Biochemist: The target is a DUF2141 domain-containing protein from Cyclobacterium.

Target sequence: MINQTILILFTLLMGLYLPDNSAQLTIQVEVPDTDSGFVQLLLFKGDKGFPEQATEALETATAKVQSGKAIFKFENLETGIYAVSAFYDADGDGVMRKNLFGIPKDRYGFSNDARAAFSAPTFDSASFSLSLGEHTISFTLK

Starting nanobody, numbered sequentially along its chain: DVQLQESGGGLVQAGGSLRLSCAASGSISKFYSVGWWRQAPGKEREFVARITRLGSIKLADSVKGRFTISIDSAENTLALQMNRLKPEDTAVYYCFAALFQEYWGQGTQVTVSS

The two are predicted to dock like this:
């Protein structure tokens, strides 16, 4: 009889000590030699739409560039596999402009500093894992 | 897919006012910026106003002091309040949204008579 009451109370106390039920992500985007303008960022969960189909992104974000950095914080994320793309946007109008050959005119980059020689990087090359709790990543726009 | 639909255009006398609205199929808060462009007959499309998701507003010099841009988050609409209208404001007005790419509405006609 007492054991069931103790078990119920113990279960309630264990609930108070459970770890976070979500992931938190801080992204530091490096924009060398730059102290103004904005970084426009896409956060993808899974490979669908990565890197440029912005309507498929889980989150979109804008941050001001200060002292060569733009900082993004996301809370209440599910665990899983993610990737990020971002570009520098001097006027903040939100459009990535490309030259005649389809190459972005502004600096851009991807998580893990992912690169490919003649194409956009693969999701796998840019991907990172979020578990419960806090995470920090960084990459550079070039 | 993104769909933008303008409303509120029409015929108005010089000195009058109109309020344009733009409804979006997705959340307006997801876009990096939203705004208005216009095109008069025989001219290139020109910038009118935009507002960014950080709240920064830009207006073309030709409309400063007369036009006001705003977002109604509860209604998920973008608005352009146009006051002291001039015949030179006659154009098709396009809703615009930016999210890496540009998205455009079909346009609404504004005609300002002398």

Structural biologist: Every structure and outcome here comes from prediction, and none reflects a measurement of binding.

Biochemist: What does Y32W+A98Q do to the binder in the first trial?

Structural biologist: The modelled interaction gets much weaker. In the starting binder, Y32 in CDR1 lies against target Q40, T60 and G94 and hydrogen-bonds to the backbone of target L41, while A98 in CDR3 rests on target G94. The variant cannot be placed reliably. Both replacements are larger, so crowding is plausible, but either could be responsible. The start remains the parent sequence, on which the next changes are made.

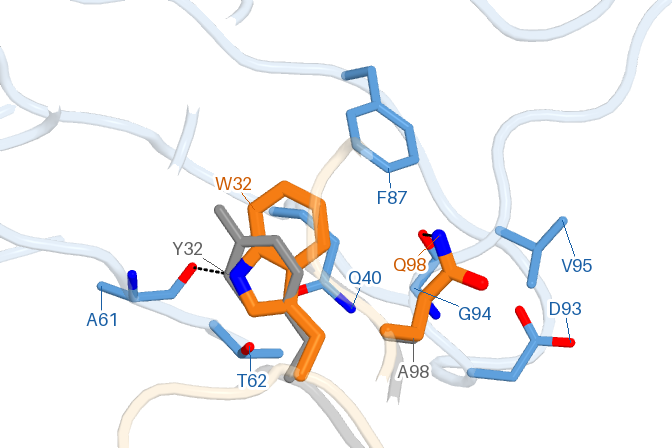
Y32W+A98Q is shown near target Q40, D93 and G94, with old side chains in gray, new ones in orange and target residues in blue. Each close-up shows one of several predicted models, with close polar atoms joined by dashes; the text goes by what most predictions agree on, which may be fewer bonds.

Biochemist: What about R53W, in CDR2?

Structural biologist: It is predicted to weaken binding greatly and is dropped. Binder R53 hydrogen-bonds to both the backbone and side chain of target T60, on a strand. With tryptophan, no dependable arrangement emerges. A rigid ring probably cannot reproduce the bonds of a flexible, polar side chain.

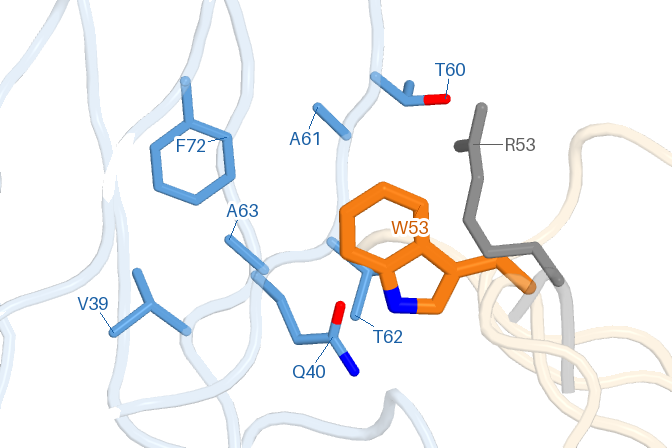
R53W, laid onto the earlier design's pose, is shown beside target T60, A61 and T62.

Biochemist: How does Y32F+F100I fare?

Structural biologist: It is a better predicted binder and becomes the parent sequence. Without the hydroxyl, binder F32 loses the bond to target L41, but keeps its packing and adds target L42. In CDR3, I100 does what phenylalanine does, touching target L42, F87 and M96 and pairing backbone to backbone with G94 and M96. Binder R53 also settles against target T60. The hydrophobic side chains may fit better around target L42, though neither change can take the credit alone.

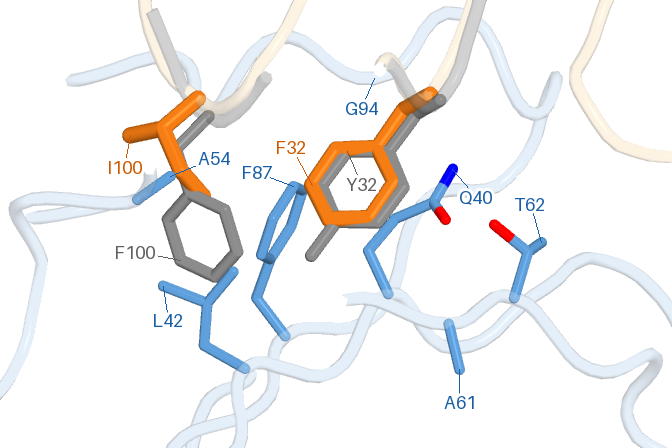
Y32F+F100I is shown with target Q40, L42, F87 and G94.

Biochemist: And S33G+L54G?

Structural biologist: Computed binding goes down sharply, so the parent sequence stays. Binder S33 touches target D93 and hydrogen-bonds to its backbone, while binder L54 covers target F38 and T62. The variant's placement is too uncertain to read. Glycines remove both side chains and may also loosen CDR1 and CDR2.

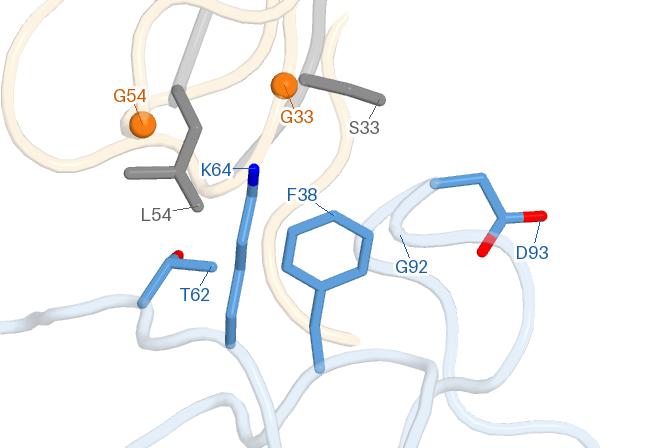
S33G+L54G is shown with target F38, T62 and D93.

Biochemist: What happens with F32Q+L54S?

Structural biologist: The pair is predicted to be harmful and is not kept. Binder Q32 stays against target Q40 and G94, adds D93, and hydrogen-bonds to T62 and the G92 backbone, but leaves L42 and T60. Binder S54 finds no lasting partner. Other contacts shift, with binder V2 and F31 reaching target T55 and binder A98 leaving target G94. The new polar bonds apparently do not repay the lost hydrophobic packing.

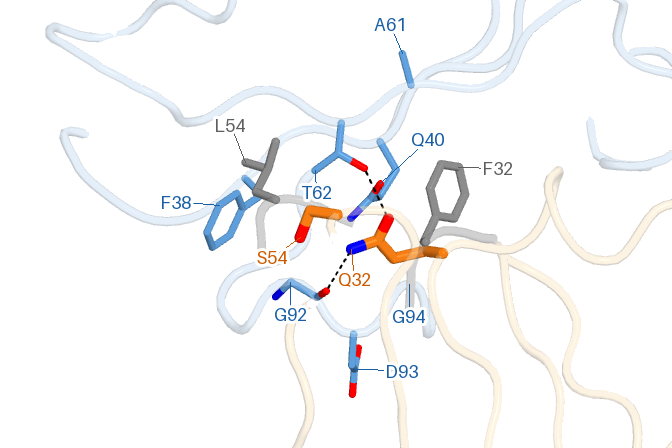
F32Q+L54S is shown with target F38, Q40, T62 and G92.

Biochemist: What does L54Y do on its own?

Structural biologist: It gives a poorer predicted binder, so leucine stays. The tyrosine still meets target F38 but trades T62 for K64. Binder R53 also loses its packing against target T62, and binder I100 its packing against target M96. The space beside target F38 seems to suit a compact aliphatic group better than a long aromatic one.

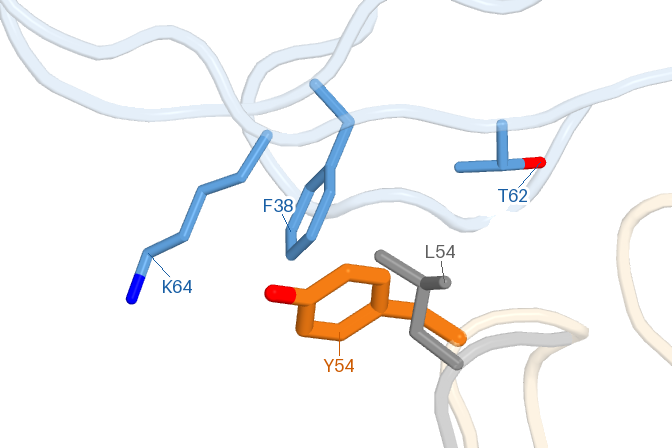
L54Y is shown with target F38, T62 and K64.

Biochemist: And T52A, in the same loop?

Structural biologist: It is predicted to be harmless, with no clear gain, and the parent sequence keeps threonine. Either residue only grazes target G92, so the threonine's hydroxyl and methyl groups appear to add little.

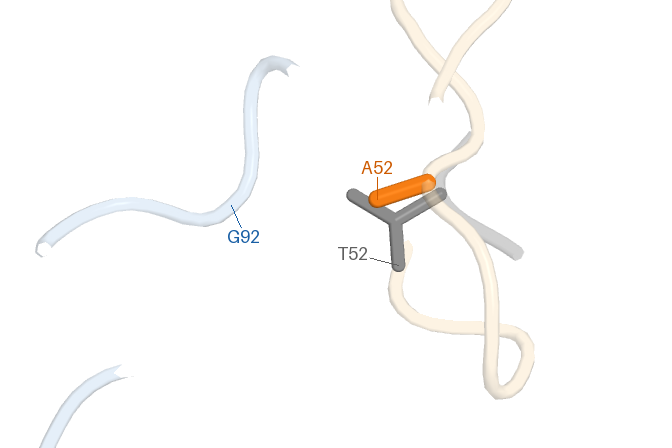
T52A is shown beside target G92.

Biochemist: What comes of A98Y+Y103L in CDR3?

Structural biologist: The modelled interaction gets far weaker, and both changes are discarded. Binder Y98 lies on target V95 instead of G94, and binder L103 loses the tyrosine's faint touch on target T55. Binder I100 also loses its backbone bond to target M96, and binder E102 comes off target V95. A bulky ring at 98 may push CDR3 away from this target loop, although the trial does not separate the changes.

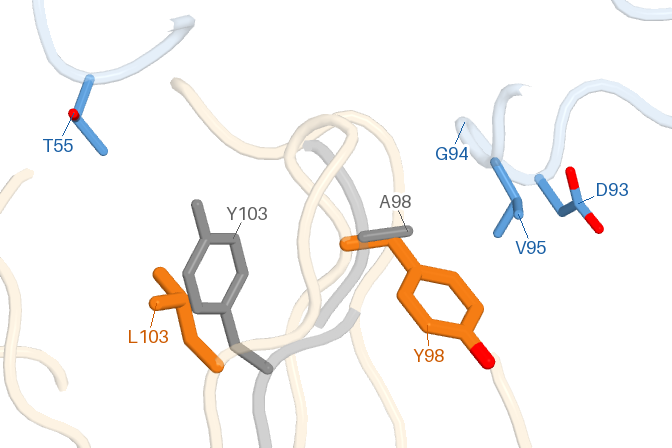
A98Y+Y103L is shown with target T55, G94 and V95.

Biochemist: How about R50F?

Structural biologist: Computed binding goes down, and arginine is retained. Binder R50, in CDR2, leans on target D93, whereas phenylalanine makes no consistent contact. That target loop carries both D91 and D93, so it plausibly prefers a positive, polar neighbor to a nonpolar ring.

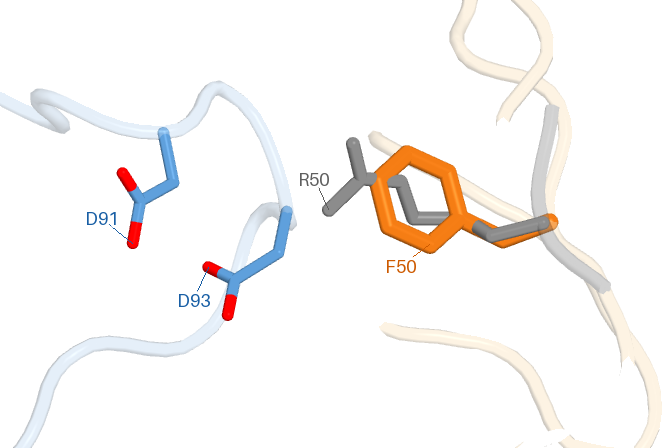
R50F is shown with target D91 and D93.

Biochemist: What is the result for F32T+L99H?

Structural biologist: It is a much poorer predicted binder and is set aside. Binder T32 hydrogen-bonds to target Q40 and touches D93 and G94, but gives up L42 and T60. In CDR3, L99 sits against target A54 and T60; histidine keeps A54, leaves T60, meets Q40 and L42, and bonds to the L41 backbone. Binder A98 again leaves target G94. As with glutamine at 32, added polar bonds seem a poor substitute for the original nonpolar fit.

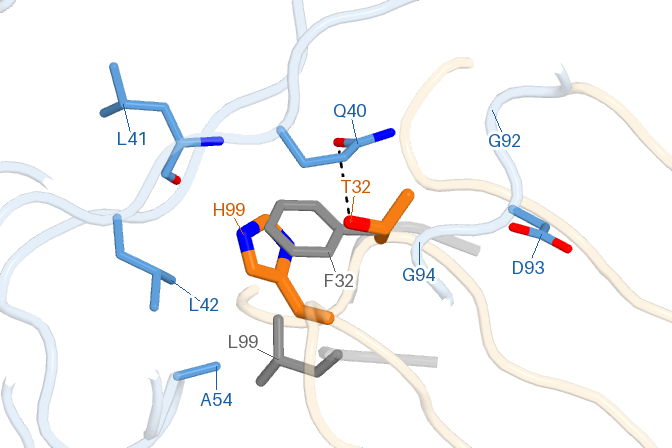
F32T+L99H is shown with target Q40, L41, L42 and A54.

Biochemist: And K30R, in CDR1?

Structural biologist: It is predicted to strengthen binding and enters the parent sequence. Binder K30 hydrogen-bonds to the backbone of target A57, while arginine reaches the backbones of A54, A57 and L58. The bond from the binder's own backbone to target T60 survives, though packing on T60 is lost, as is that of binder I100 on target M96. The charge is unchanged, so the likely advantage is the broad guanidinium group, which can donate to several carbonyls at once.

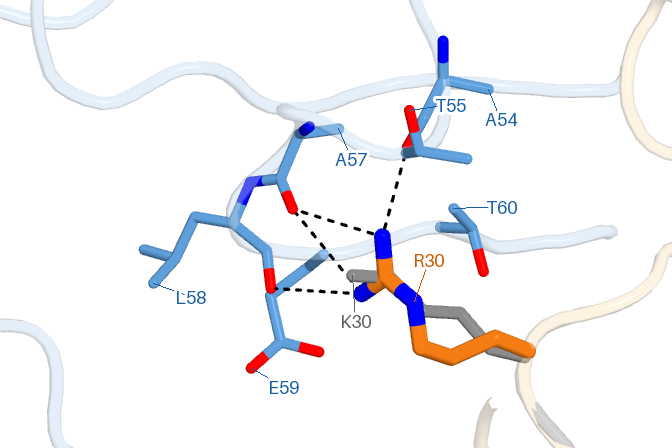
K30R is shown with target A54, A57, L58 and T60.

Biochemist: What does R30K+L54G do?

Structural biologist: Computed binding goes down a long way, and the parent sequence stands. Binder K30 gives up the bonds to target A54 and L58, and binder G54 no longer holds target F38 or T62. Binder R53 gains a contact with target A61. The fall is larger than the gain from K30R, which suggests that removing the leucine has its own cost.

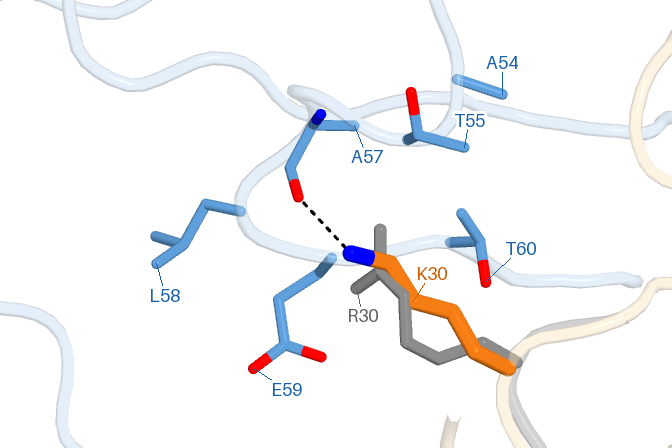
R30K is shown with target A54, A57 and L58.

Biochemist: How does L99D+I100A turn out?

Structural biologist: It is predicted to be very harmful and is rejected. In the parent sequence, L99 contacts target A54 and T60, and I100 contacts target L42 and F87. The variant has no trustworthy placement. Putting a charge into this largely nonpolar patch while shrinking the neighboring side chain probably undermines the hold of CDR3.

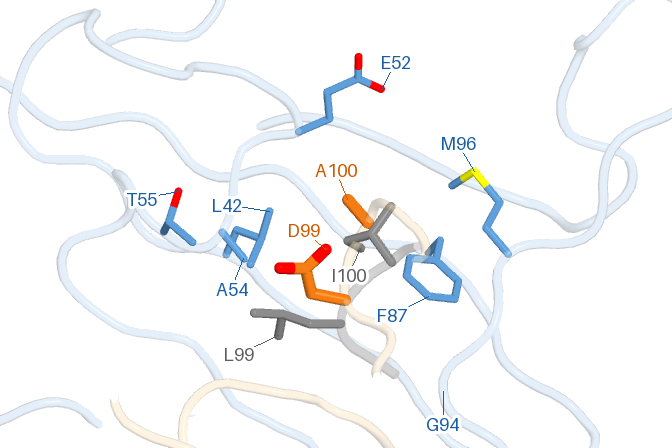
L99D+I100A is shown with target L42, A54, F87 and M96.

Biochemist: What about S33T+L54H?

Structural biologist: The modelled interaction gets much weaker, so neither is carried forward. Binder T33 keeps serine's contacts with target D93 and adds a bond to the G92 backbone. Binder H54 touches target F38 but loses T62, as tyrosine does. That loss may contribute, but the contacts do not explain so large a drop.

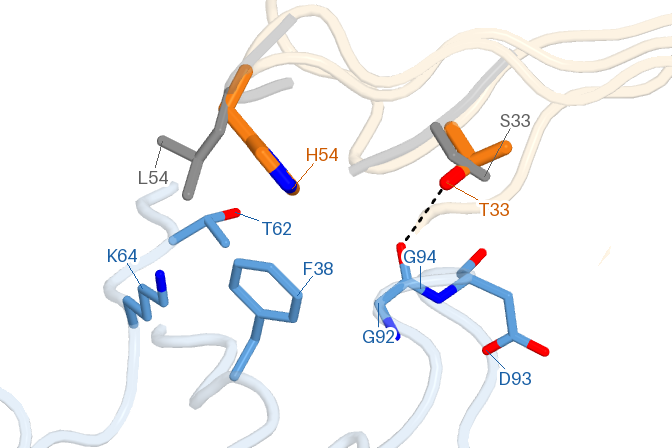
S33T+L54H is shown with target F38, T62, G92 and D93.

Biochemist: And L54V+F96Y?

Structural biologist: Computed binding stays about level, and the parent sequence is unchanged. Binder V54 contacts both target F38 and T62, as leucine does, which fits a preference for a branched aliphatic group there. Binder position 96, in CDR3, only brushes target V95 with either ring.

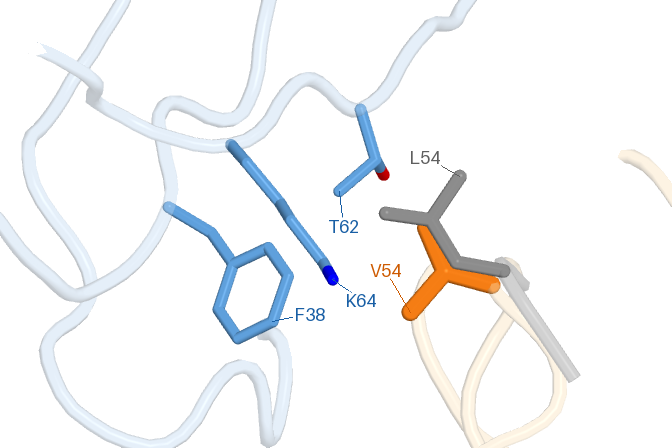
L54V is shown with target F38, T62 and K64.

Biochemist: What happens with S33D?

Structural biologist: It is predicted to weaken binding, so serine stays. Binder D33 still touches target D93 but loses the hydrogen bond to its backbone. Aspartate lacks serine's hydroxyl donor and brings negative charge to an acidic loop; either could account for the result.

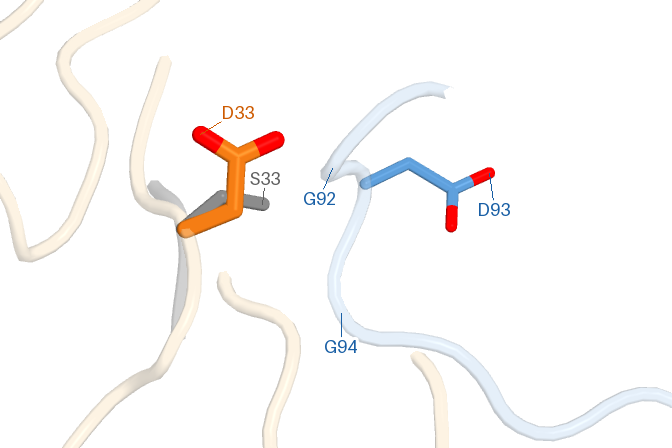
S33D is shown with target G92, D93 and G94.

Biochemist: How does R53Q+E102R fare?

Structural biologist: The modelled interaction gets stronger, and both changes join the parent sequence. Where binder R53 directs its hydrogen bonds at target T60, Q53 bonds to the side chains of T60 and T62 and the backbone of T62, and rests on A61. An amide can both donate and accept, which may suit this strand. In CDR3, R102 keeps glutamate's contact with target V95 but sits near the like charge of target R97. That looks unfavorable, yet neither change is tested alone, so the gain belongs to the pair.

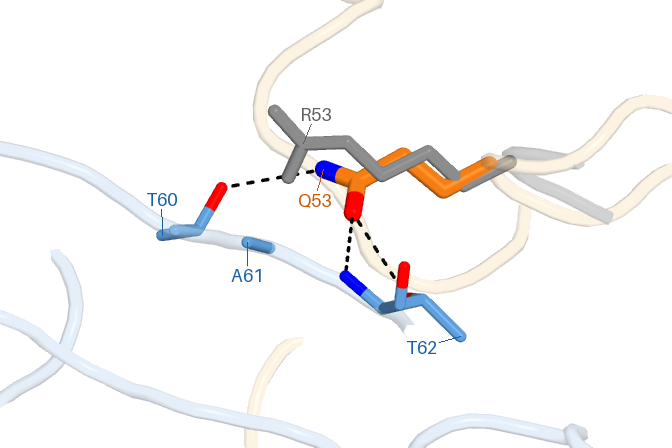
R53Q is shown with target T60, A61 and T62.

Biochemist: Which design comes out best overall?

Structural biologist: The one carrying K30R+Y32F+R53Q+F100I+E102R. It is a far better predicted binder than the start, and its interface is modelled with confidence.

Final sequence: DVQLQESGGGLVQAGGSLRLSCAASGSISRFFSVGWWRQAPGKEREFVARITQLGSIKLADSVKGRFTISIDSAENTLALQMNRLKPEDTAVYYCFAALIQRYWGQGTQVTVSS

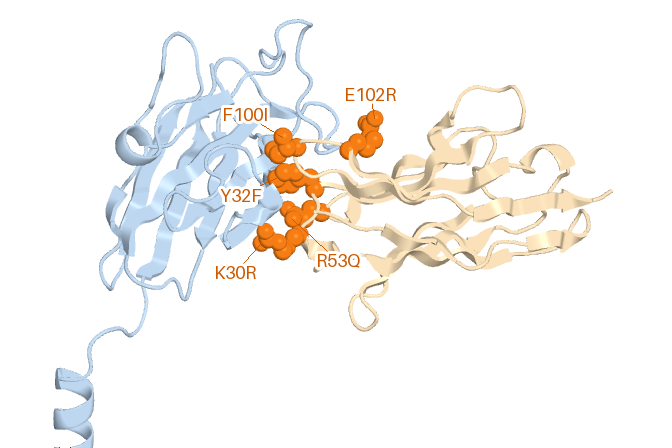
The whole final complex is shown with the target in pale blue, the binder in pale orange and side chains that differ from the start as orange spheres.

Biochemist: So what does this target want from a binder?

Structural biologist: The predictions favor a hydrophobic center. Binder F32 lies against target Q40, L42, T60 and G94, binder L99 against target A54, and binder I100 against target L42 and F87, with its backbone paired to G94 and M96. Nearby, they favor a small alanine at binder 98, and leucine or valine at binder 54 to cover target F38 and T62.

Around that center, they favor well-placed hydrogen bonds, many to the target's backbone. On the binder, that means arginine at 30, serine at 33 and arginine at 50 facing the acidic loop, and glutamine at 53, tested only alongside R102. Binder positions 52 and 96 appear to tolerate modest changes.

The predictions disfavor the aromatic replacements tried at binder 50, 53 and 54, and aspartate at 33. Polar residues at 32 or 99, bulk at 98, glycine at 54 and alanine at 100 also look worth avoiding, though that evidence comes from paired changes.